# Reading an interface: a 63-residue minibinder on a family 104 glycoside hydrolase

Let's start with the target, a glycoside hydrolase family 104 protein from Rhodobacterales, possibly one domain of a longer protein.

Target sequence: VQRQMAGSLFNGRAQGSFFAPVAPRLSPGRGPEGPTAALRDLIAGAEAGPAGYDAVHHGAGRKPPRAPSRMTLDEIRAWIRATPGQNHAIGRYQMIPGTLDHVAERLGIGGQEVYDARVQDRMADFLLEQAGYSGFLGGALSRVGFMNNLAKVWAGLPNSTGKSHYHGIAGNRAVLSWAAFDAAMTEIFES

The site is a shallow patchwork. One loop runs through G85 and N87, and another runs from H165 to N172, with greasy I169 and A170 in it. Around them sit I96, a helix start at G98 and T99, then H102, Q130 and the positively charged K152. Much of the loop surface is exposed backbone, which can hydrogen bond to a partner.

The binder has a few strands, connecting loops and one helix.

Starting binder sequence: MKEVYYDEEKGEITIRPDEDLKIVFRQKGDIYEIEIYNPLGIPDKMYAPTKEEYEESIEEQLK

The predicted pose of the binder on its target:
């Protein structure tokens, strides 16, 4: 998702090669982030970088009128419709329009809802479940199997071949190695 | 097995690099649209900023 580039000189390799995890928003009444929050942080690091919940795909030449986390879903949709022919990945998990609409429909999130951190995290959690998160936690799906499924959801994550599932499509490249992804998953779920 | 389909009337090239990925490349004048059917089967659209990048994307999927 962070693979859009400046023409042929981009070489793709510098973009997204350095991501610091975005500090999680504090949830009232909860302690340190659990494994799910840590996993969301890992994905966000690969997808959004420091702009976090307000990330807009760098290839969107016509930006939204306000920070995404202060726009309603209907306002985001209006921006998409008004700016045809450009990339529209938006937010901490870089949701693209078709996926955004599908997940919002499945979660019952209406057009007047603000695309804030809570909504974005709920959408990410839906996609984690579609990738087999409950099965992985319960032992029915291996960690490698779950990681390969996550790589089908987020282009910035490598699959077990070491490449993005979407390698080379509009400049998509994995932004971390399989070894780094594996190490992060082990730290989150096996410590 | 990789599958490639051409629709010259619509200016579309459809490539299935594997069972889990379907990509429709569609040039509309100066707009280089890449429509991806994600694992949920939902079409999502991306755009290459130049014809060169569009053609490189096609070539990469044909390898």
């Amino acid at each position: 998702v962070q693979r859009q580039m400046a023409g042929s000189l981009f070489n793709g390799r510098a973009q997204g090669s350095f991501f610091a995890p975005v500090a999680p928003r504090l949830s009232p009444g909860r302690g340190p982030e659990g494994p799910t929050a840590a996993l969301r942080d890992l994905i966000a690091g690969a997808e959004a970088g420091p702009a976090g919940y307000d990330a807009v795909h760098h290839g969107a030449g016509r930006k939204p009128p306000r920070a995404p986390s202060r726009m309603t879903l209907d306002e985001i949709r209006a921006w998409i419709r008004a700016t045809p022919g450009q990339n529209h990945a938006i937010g901490r998990y870089q949701m693209i329009p078709g996926t955004l609409d599908h997940v919002a429909e499945r979660l019952g999130i209406g057009g007047q809802e603000v695309y804030d951190a809570r909504v974005q995290d709920r959408m990410a959690d839906f996609l984690l479940e579609q990738a087999g998160y409950s099965g992985f936690l319960g032992g029915a799906l291996s960690r490698v199997g779950f990681m390969n499924n996550l790589a089908k959801v987020w282009a910035g994550l490598p699959n077990s071949t070491g490449k993005s599932h979407y390698h080379g499509i509009a400049g998509n490249r994995a932004v971390l190695s399989w070894a780094a992804f594996d190490a992060a998953m082990t730290e989150i779920f096996e410590s | 097995m990789k599958e490639v389909y051409y629709d010259e009337e619509k200016g579309e090239i459809t490539i299935r690099p594997d069972e889990d990925l379907k990509i429709v490349f569609r040039q509309k004048g100066d707009i280089y649209e890449i429509e991806i059917y994600n694992p949920l089967g939902i079409p999502d659209k991306m755009y290459a900023p130049t014809k060169e990048e569009y053609e490189e994307s096609i070539e990469e999927q044909l390898k």

Its strands lay over the two loops, and its helix ran along H167 to A170. Structures and binding changes alike were computed, never measured. Each variant was compared with the best design so far, the baseline.

## Strand 5 and the G85 loop

The first variant was L40S/A48Q. L40, in a loop, only grazed the target's Q130, and A48, on strand 5, touched nothing lasting. Computed binding went up, and this became the baseline. The binder settled into a different pose, where Q48's side chain hydrogen bonded to the backbone of G85; S40 made no lasting contact. The likely gain was a polar side chain meeting exposed backbone, though the shifted pose clouds the comparison.

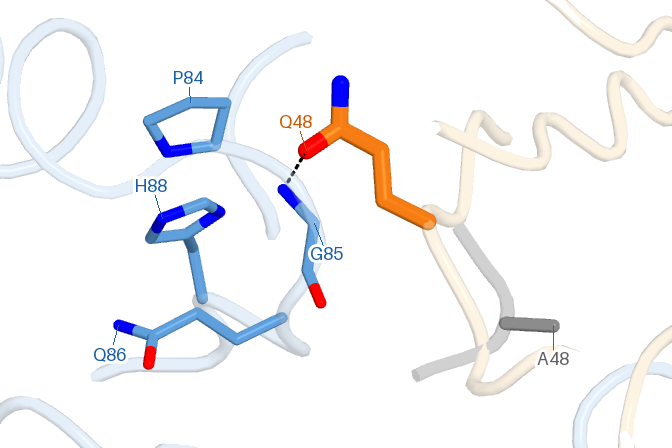
A48Q near the target's P84, G85, Q86 and H88, with the old side chain gray, the new one orange, target residues blue, and the old binder laid onto the new pose. Here and below, any dashes link polar atoms that lie close in one sampled model; the discussion ignores those that don't recur across predictions.

Next came Q48N/Q61F. Q48 held that G85 contact, while Q61, on the helix, rested on I169. Computed binding went down sharply, so the baseline stood. N48 still lay against G85 and Q86, and its backbone paired with N87, but the side-chain hydrogen bond to G85 was gone. Asparagine is shorter, which may be why. F61 still covered I169.

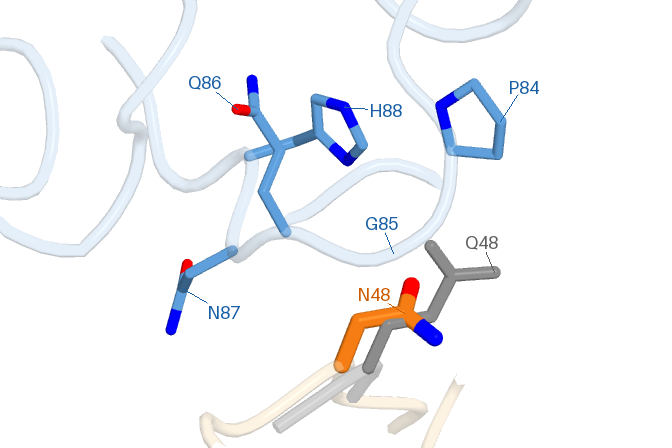
Q48N on strand 5, with the target's P84, G85, Q86, N87 and H88.

Now D44E/Y47G. D44 brushed T99; Y47 lay against I96 and A170 and hydrogen bonded to N172. The variant scored far below the baseline, which was kept, and the model could not place it reliably. Glycine has no side chain to cover I96 or A170, a plausible part of the loss, but D44E changed too.

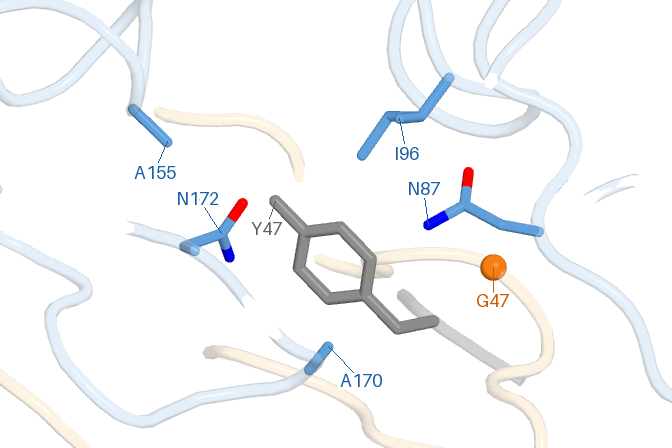
Y47G on strand 5, with the target's N87, I96, A155, A170 and N172.

K45R/E53M followed. K45 rested on I96 and Y166, and its side chain hydrogen bonded to the backbone of V153. E53, on the helix, just met A170. Computed binding went down, and the baseline held. Yet R45 repeated every K45 contact, and M53 gained A170 and G171. The contacts don't explain this one.

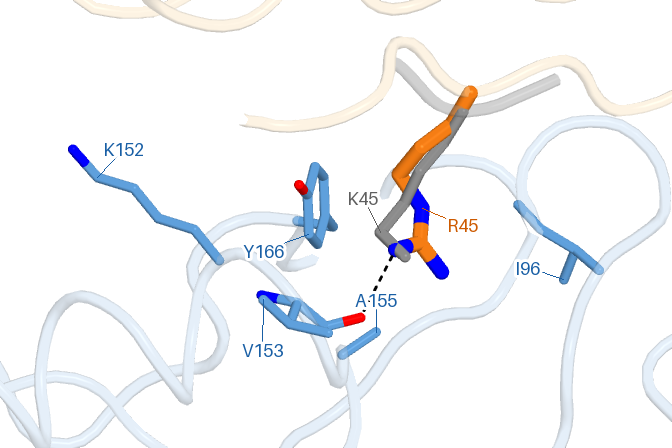
K45R on strand 5, with the target's I96, K152, V153, A155 and Y166.

## Strand 4, the P43 loop and the helix

On strand 4, I36 covered Y166 and I169; P49, in a loop, had no lasting contact. The variant was I36V/P49V. It scored above the baseline and replaced it. V36 kept both neighbors, and V49 now lay against A170. A small greasy side chain meeting a small greasy residue may have helped, but the two mutations weren't separated.

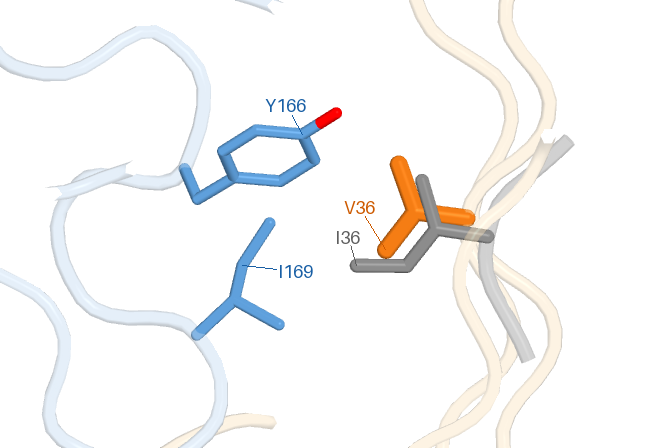
I36V on strand 4, with the target's Y166 and I169.

P43R/Q61D came next. P43 lay against Q130. Q61 rested on I169, and its side chain hydrogen bonded to the backbone of H167. Computed binding went down a long way, with no trustworthy placement, and the baseline stayed. R43 brought bulk and charge where a compact proline had sat, and D61 was shorter than glutamine; either could have hurt.

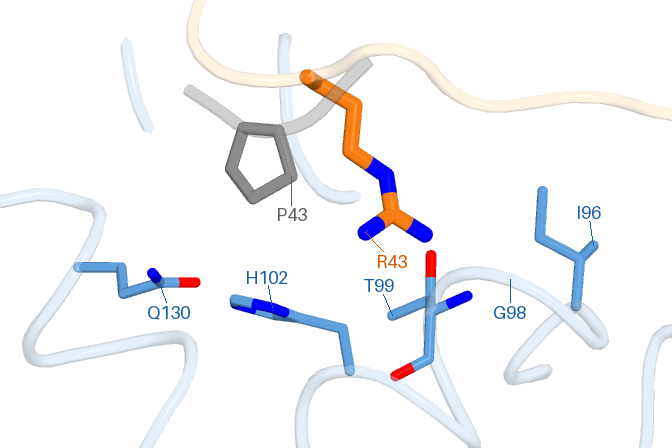
P43R, with the variant laid onto the earlier design's pose, and the target's I96, G98, T99, H102 and Q130.

In I23L/E60D, I23 covered I169 from strand 3 and E60 lay against G168 from the helix. The variant scored below the baseline, which was retained. L23 still covered I169, while D60 hardly reached G168. Aspartate's shorter side chain probably accounts for that lost contact, if not for the whole drop.

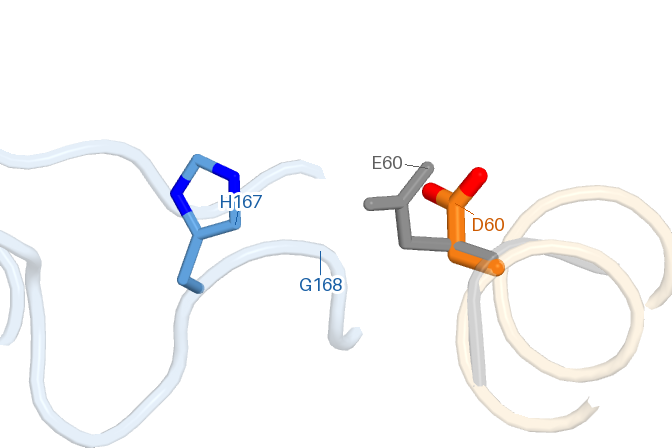
E60D on the helix, with the target's H167 and G168.

L21M/I31L/E60K changed three residues: L21 on H165, I31 on P84, and E60 on G168. Computed binding was essentially unchanged, and the baseline stayed as it was. All three replacements kept their neighbors, but hydrogen bonds from Q48 to N87 and from Q61 to H167 disappeared. Similar packing perhaps offset those losses.

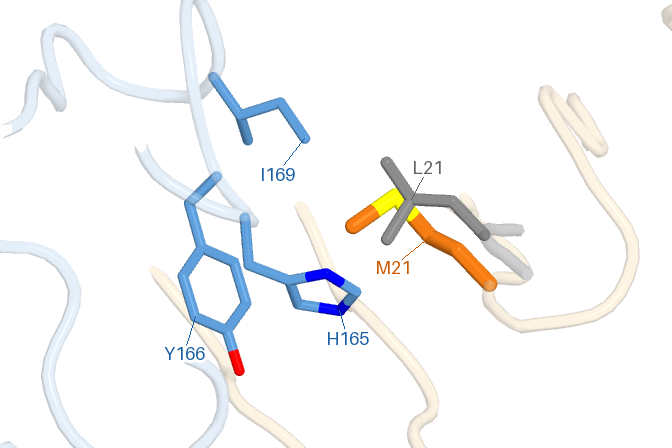
L21M, with the target's H165, Y166 and I169.

## Strand 5 beside I96 and Y166

Here the variant was L21W/K45Y/M46F. L21 sat on H165, K45 spanned I96, Y166 and the V153 backbone, and M46 skimmed I96. It scored far below the baseline, which stood, and no dependable pose came out. Three larger or aromatic side chains arrived together, so crowding is possible, but no single one can be blamed.

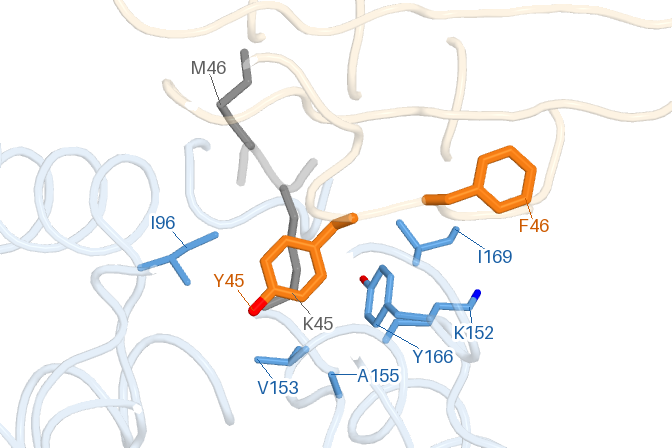
K45Y and M46F on strand 5, with the target's I96, K152, V153, A155, Y166 and I169.

V36L/K45I replaced V36, which covered Y166 and I169, and K45 again. Computed binding went down steeply, and the baseline was kept. L36 held both contacts, but I45 kept only Y166, losing I96 and the hydrogen bond to V153. Isoleucine's side chain cannot hydrogen bond, a likely cost. Contacts to A170 from I34 and V49 went as well.

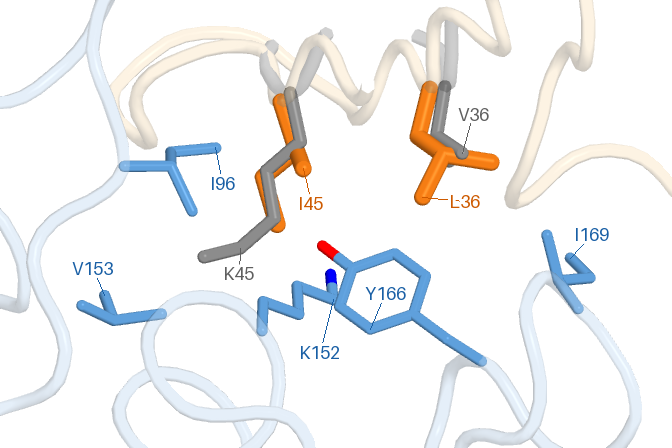
K45I and V36L, with the target's I96, K152, V153, Y166 and I169.

## Around the H165 to N172 loop

Consider N38D/Y47F/S57A. N38 hydrogen bonded to H165 and Y166, Y47 to N172, and the side chain of S57 to the backbone of A170. The variant scored far below the baseline, so nothing carried over. D38 formed a salt bridge with K152 and kept H165. F47 covered Y166, I169 and A170 but lost N172, and A57 lost its hydrogen bond. The missing polar contacts may have outweighed the new charge pair.

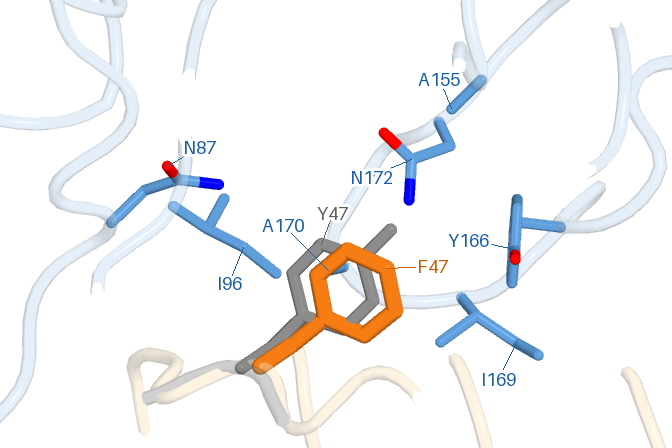
Y47F on strand 5, with the target's N87, I96, A155, Y166, I169, A170 and N172.

Then E53Y/Q61G, both on the helix. E53 had no lasting contact in this baseline; Q61 held I169 and the H167 backbone. Computed binding went down heavily, the pose was unreliable, and the baseline remained. G61 had no side chain to keep Q61's contacts, a likely contributor, though Y53's bulk may have mattered too.

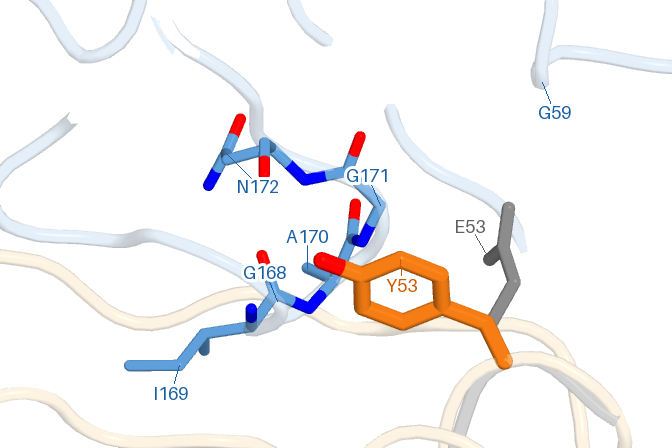
E53Y on the helix, with the variant laid onto the earlier design's pose, and the target's G59, G168, I169, A170, G171 and N172.

L21W/P43S/S57Y touched three spots: L21 on H165, P43 on Q130, and S57 bonded to the A170 backbone. It scored far below the baseline, which was left in place, with no pose to trust. Tyrosine is much larger than serine and may not have fit near A170, but the other two mutations cloud that reading.

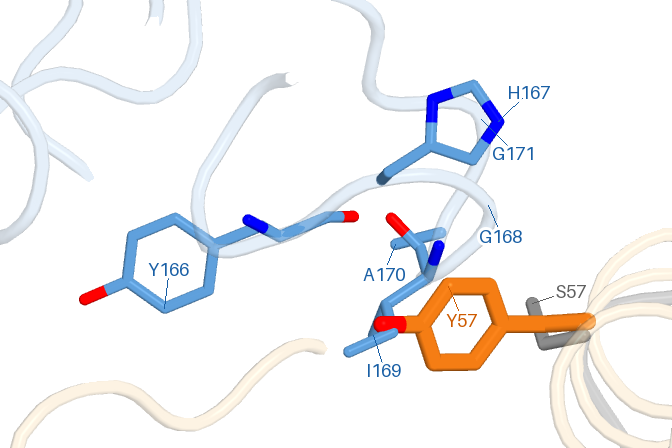
S57Y on the helix, with the variant laid onto the earlier design's pose, and the target's Y166, H167, G168, I169, A170 and G171.

In L21R/M46R/Y47W, L21 lay on H165, M46 skimmed I96, and Y47 covered I96 and A170 while bonding to N172. Computed binding went up, giving a new baseline. R21's side chain hydrogen bonded to the H165 backbone. W47 gave up N172 but spread over I96, Y166, I169 and A170; R46 still only skimmed I96. Tryptophan's broad aromatic surface probably helped, as may R21's polar reach.

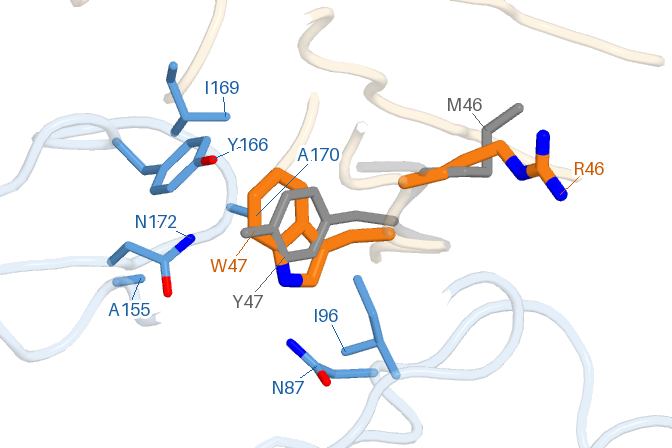
Y47W and M46R on strand 5, with the target's N87, I96, A155, Y166, I169, A170 and N172.

V36I/D44Y/V49A came next. V36 covered Y166 and I169, D44 brushed T99, and V49 lay on A170. The variant scored far below the baseline, which held, and its placement was uncertain. Y44 swapped a small charged group for a bulky ring, and A49 had less surface to offer A170. Either might have contributed.

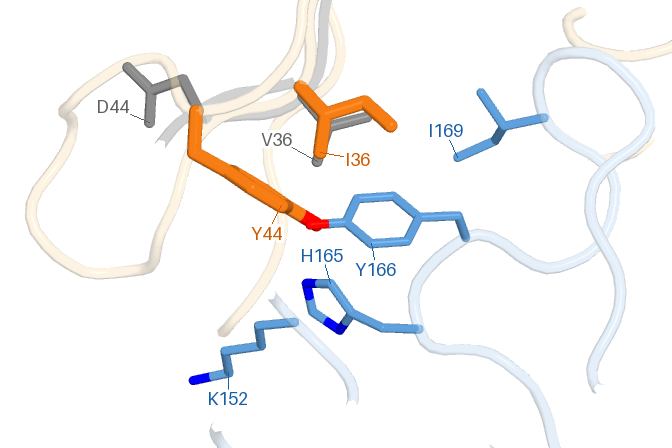
D44Y and V36I, with the variant laid onto the earlier design's pose, and the target's K152, H165, Y166 and I169.

R21H/W47I altered the H165 contact and the broad W47 contact. Computed binding went down sharply, without a confident pose, and the baseline stayed. I47 is greasy but much smaller than tryptophan and not aromatic, so lost coverage is a reasonable guess. R21H may have added to it.

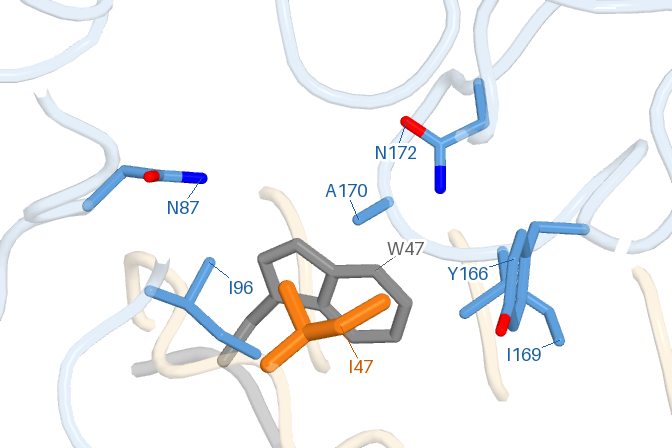
W47I on strand 5, with the target's N87, I96, Y166, I169, A170 and N172.

With R21I/T50D, R21 again held H165, and T50 just touched G85. The variant scored far below the baseline, leaving it in place, and could not be placed with confidence. I21 could not make a side-chain hydrogen bond to H165, which may have counted; T50D's share is unknown.

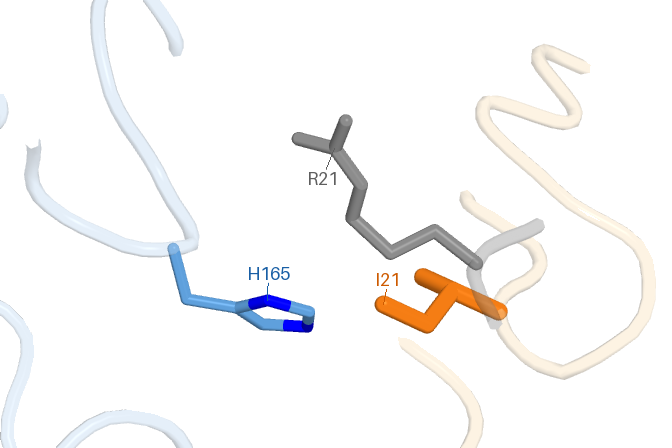
R21I, with the variant laid onto the earlier design's pose, and the target's H165.

## The loop facing K152 and Q130

N38D/G41V/I42V reworked one loop. N38 bonded to H165 and Y166, G41 grazed Q130, and I42 lay on N149 and K152. Computed binding went up, and the variant became the baseline. D38 kept H165, V41 rested on K152, and V42's backbone bonded to Q130. S40 now bonded to K152, while P43 moved from L127 to T99 and H102. Valine gave position 41 a side chain to pack with, one likely benefit among several changes.

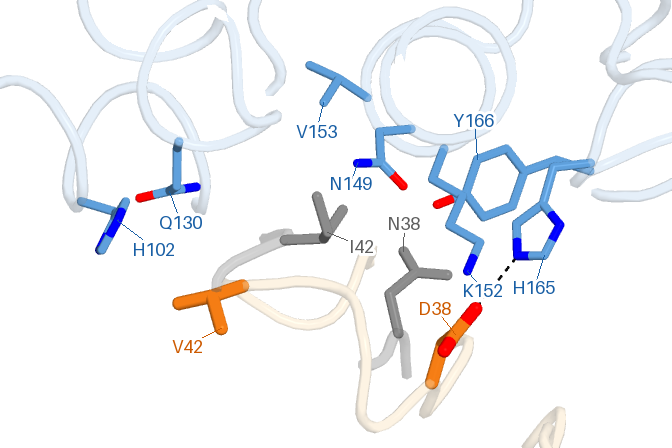
I42V and N38D, with the target's H102, Q130, N149, K152, V153, H165 and Y166.

That variant was the overall best, with predicted binding far above the start and a confidently modelled interface.

Final binder sequence: MKEVYYDEEKGEITIRPDEDRKIVFRQKGDIYEIEVYDPSVVPDKRWQVTKEEYEESIEEQLK

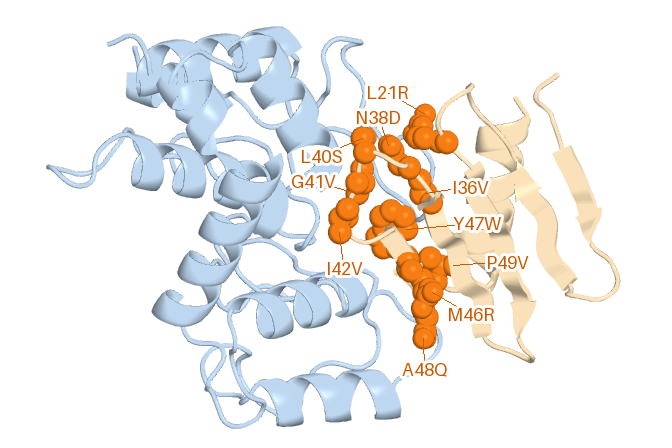
The whole final complex, with the target pale blue, the binder pale orange, and side chains that differ from the start shown as orange spheres.

## What this target wants from a binder

The predictions favor a broad aromatic at 47, over I96, Y166, I169 and A170. Tryptophan did best there; glycine, phenylalanine and isoleucine all came in losing combinations. Next door, they favor lysine at 45, reaching the V153 backbone. Arginine, tyrosine and isoleucine all came with losses, though arginine kept the contacts.

Against the exposed loop backbone, they favor polar side chains of the right length: Q48 for G85, Q61 for H167, S57 for A170, and probably R21 for H165. Every replacement tried for Q61 or S57 came with a large loss, always alongside other mutations.

Over I169 and A170, modest greasy residues seem to suit: I23, I34, V36 and V49. Near K152, D38, S40 and V41 worked as a group, but N38D also appeared in a losing variant, so its value depends on its surroundings.

What to avoid, more tentatively, is changing D44 or P43, or putting tryptophan at 21. None of these was tested alone.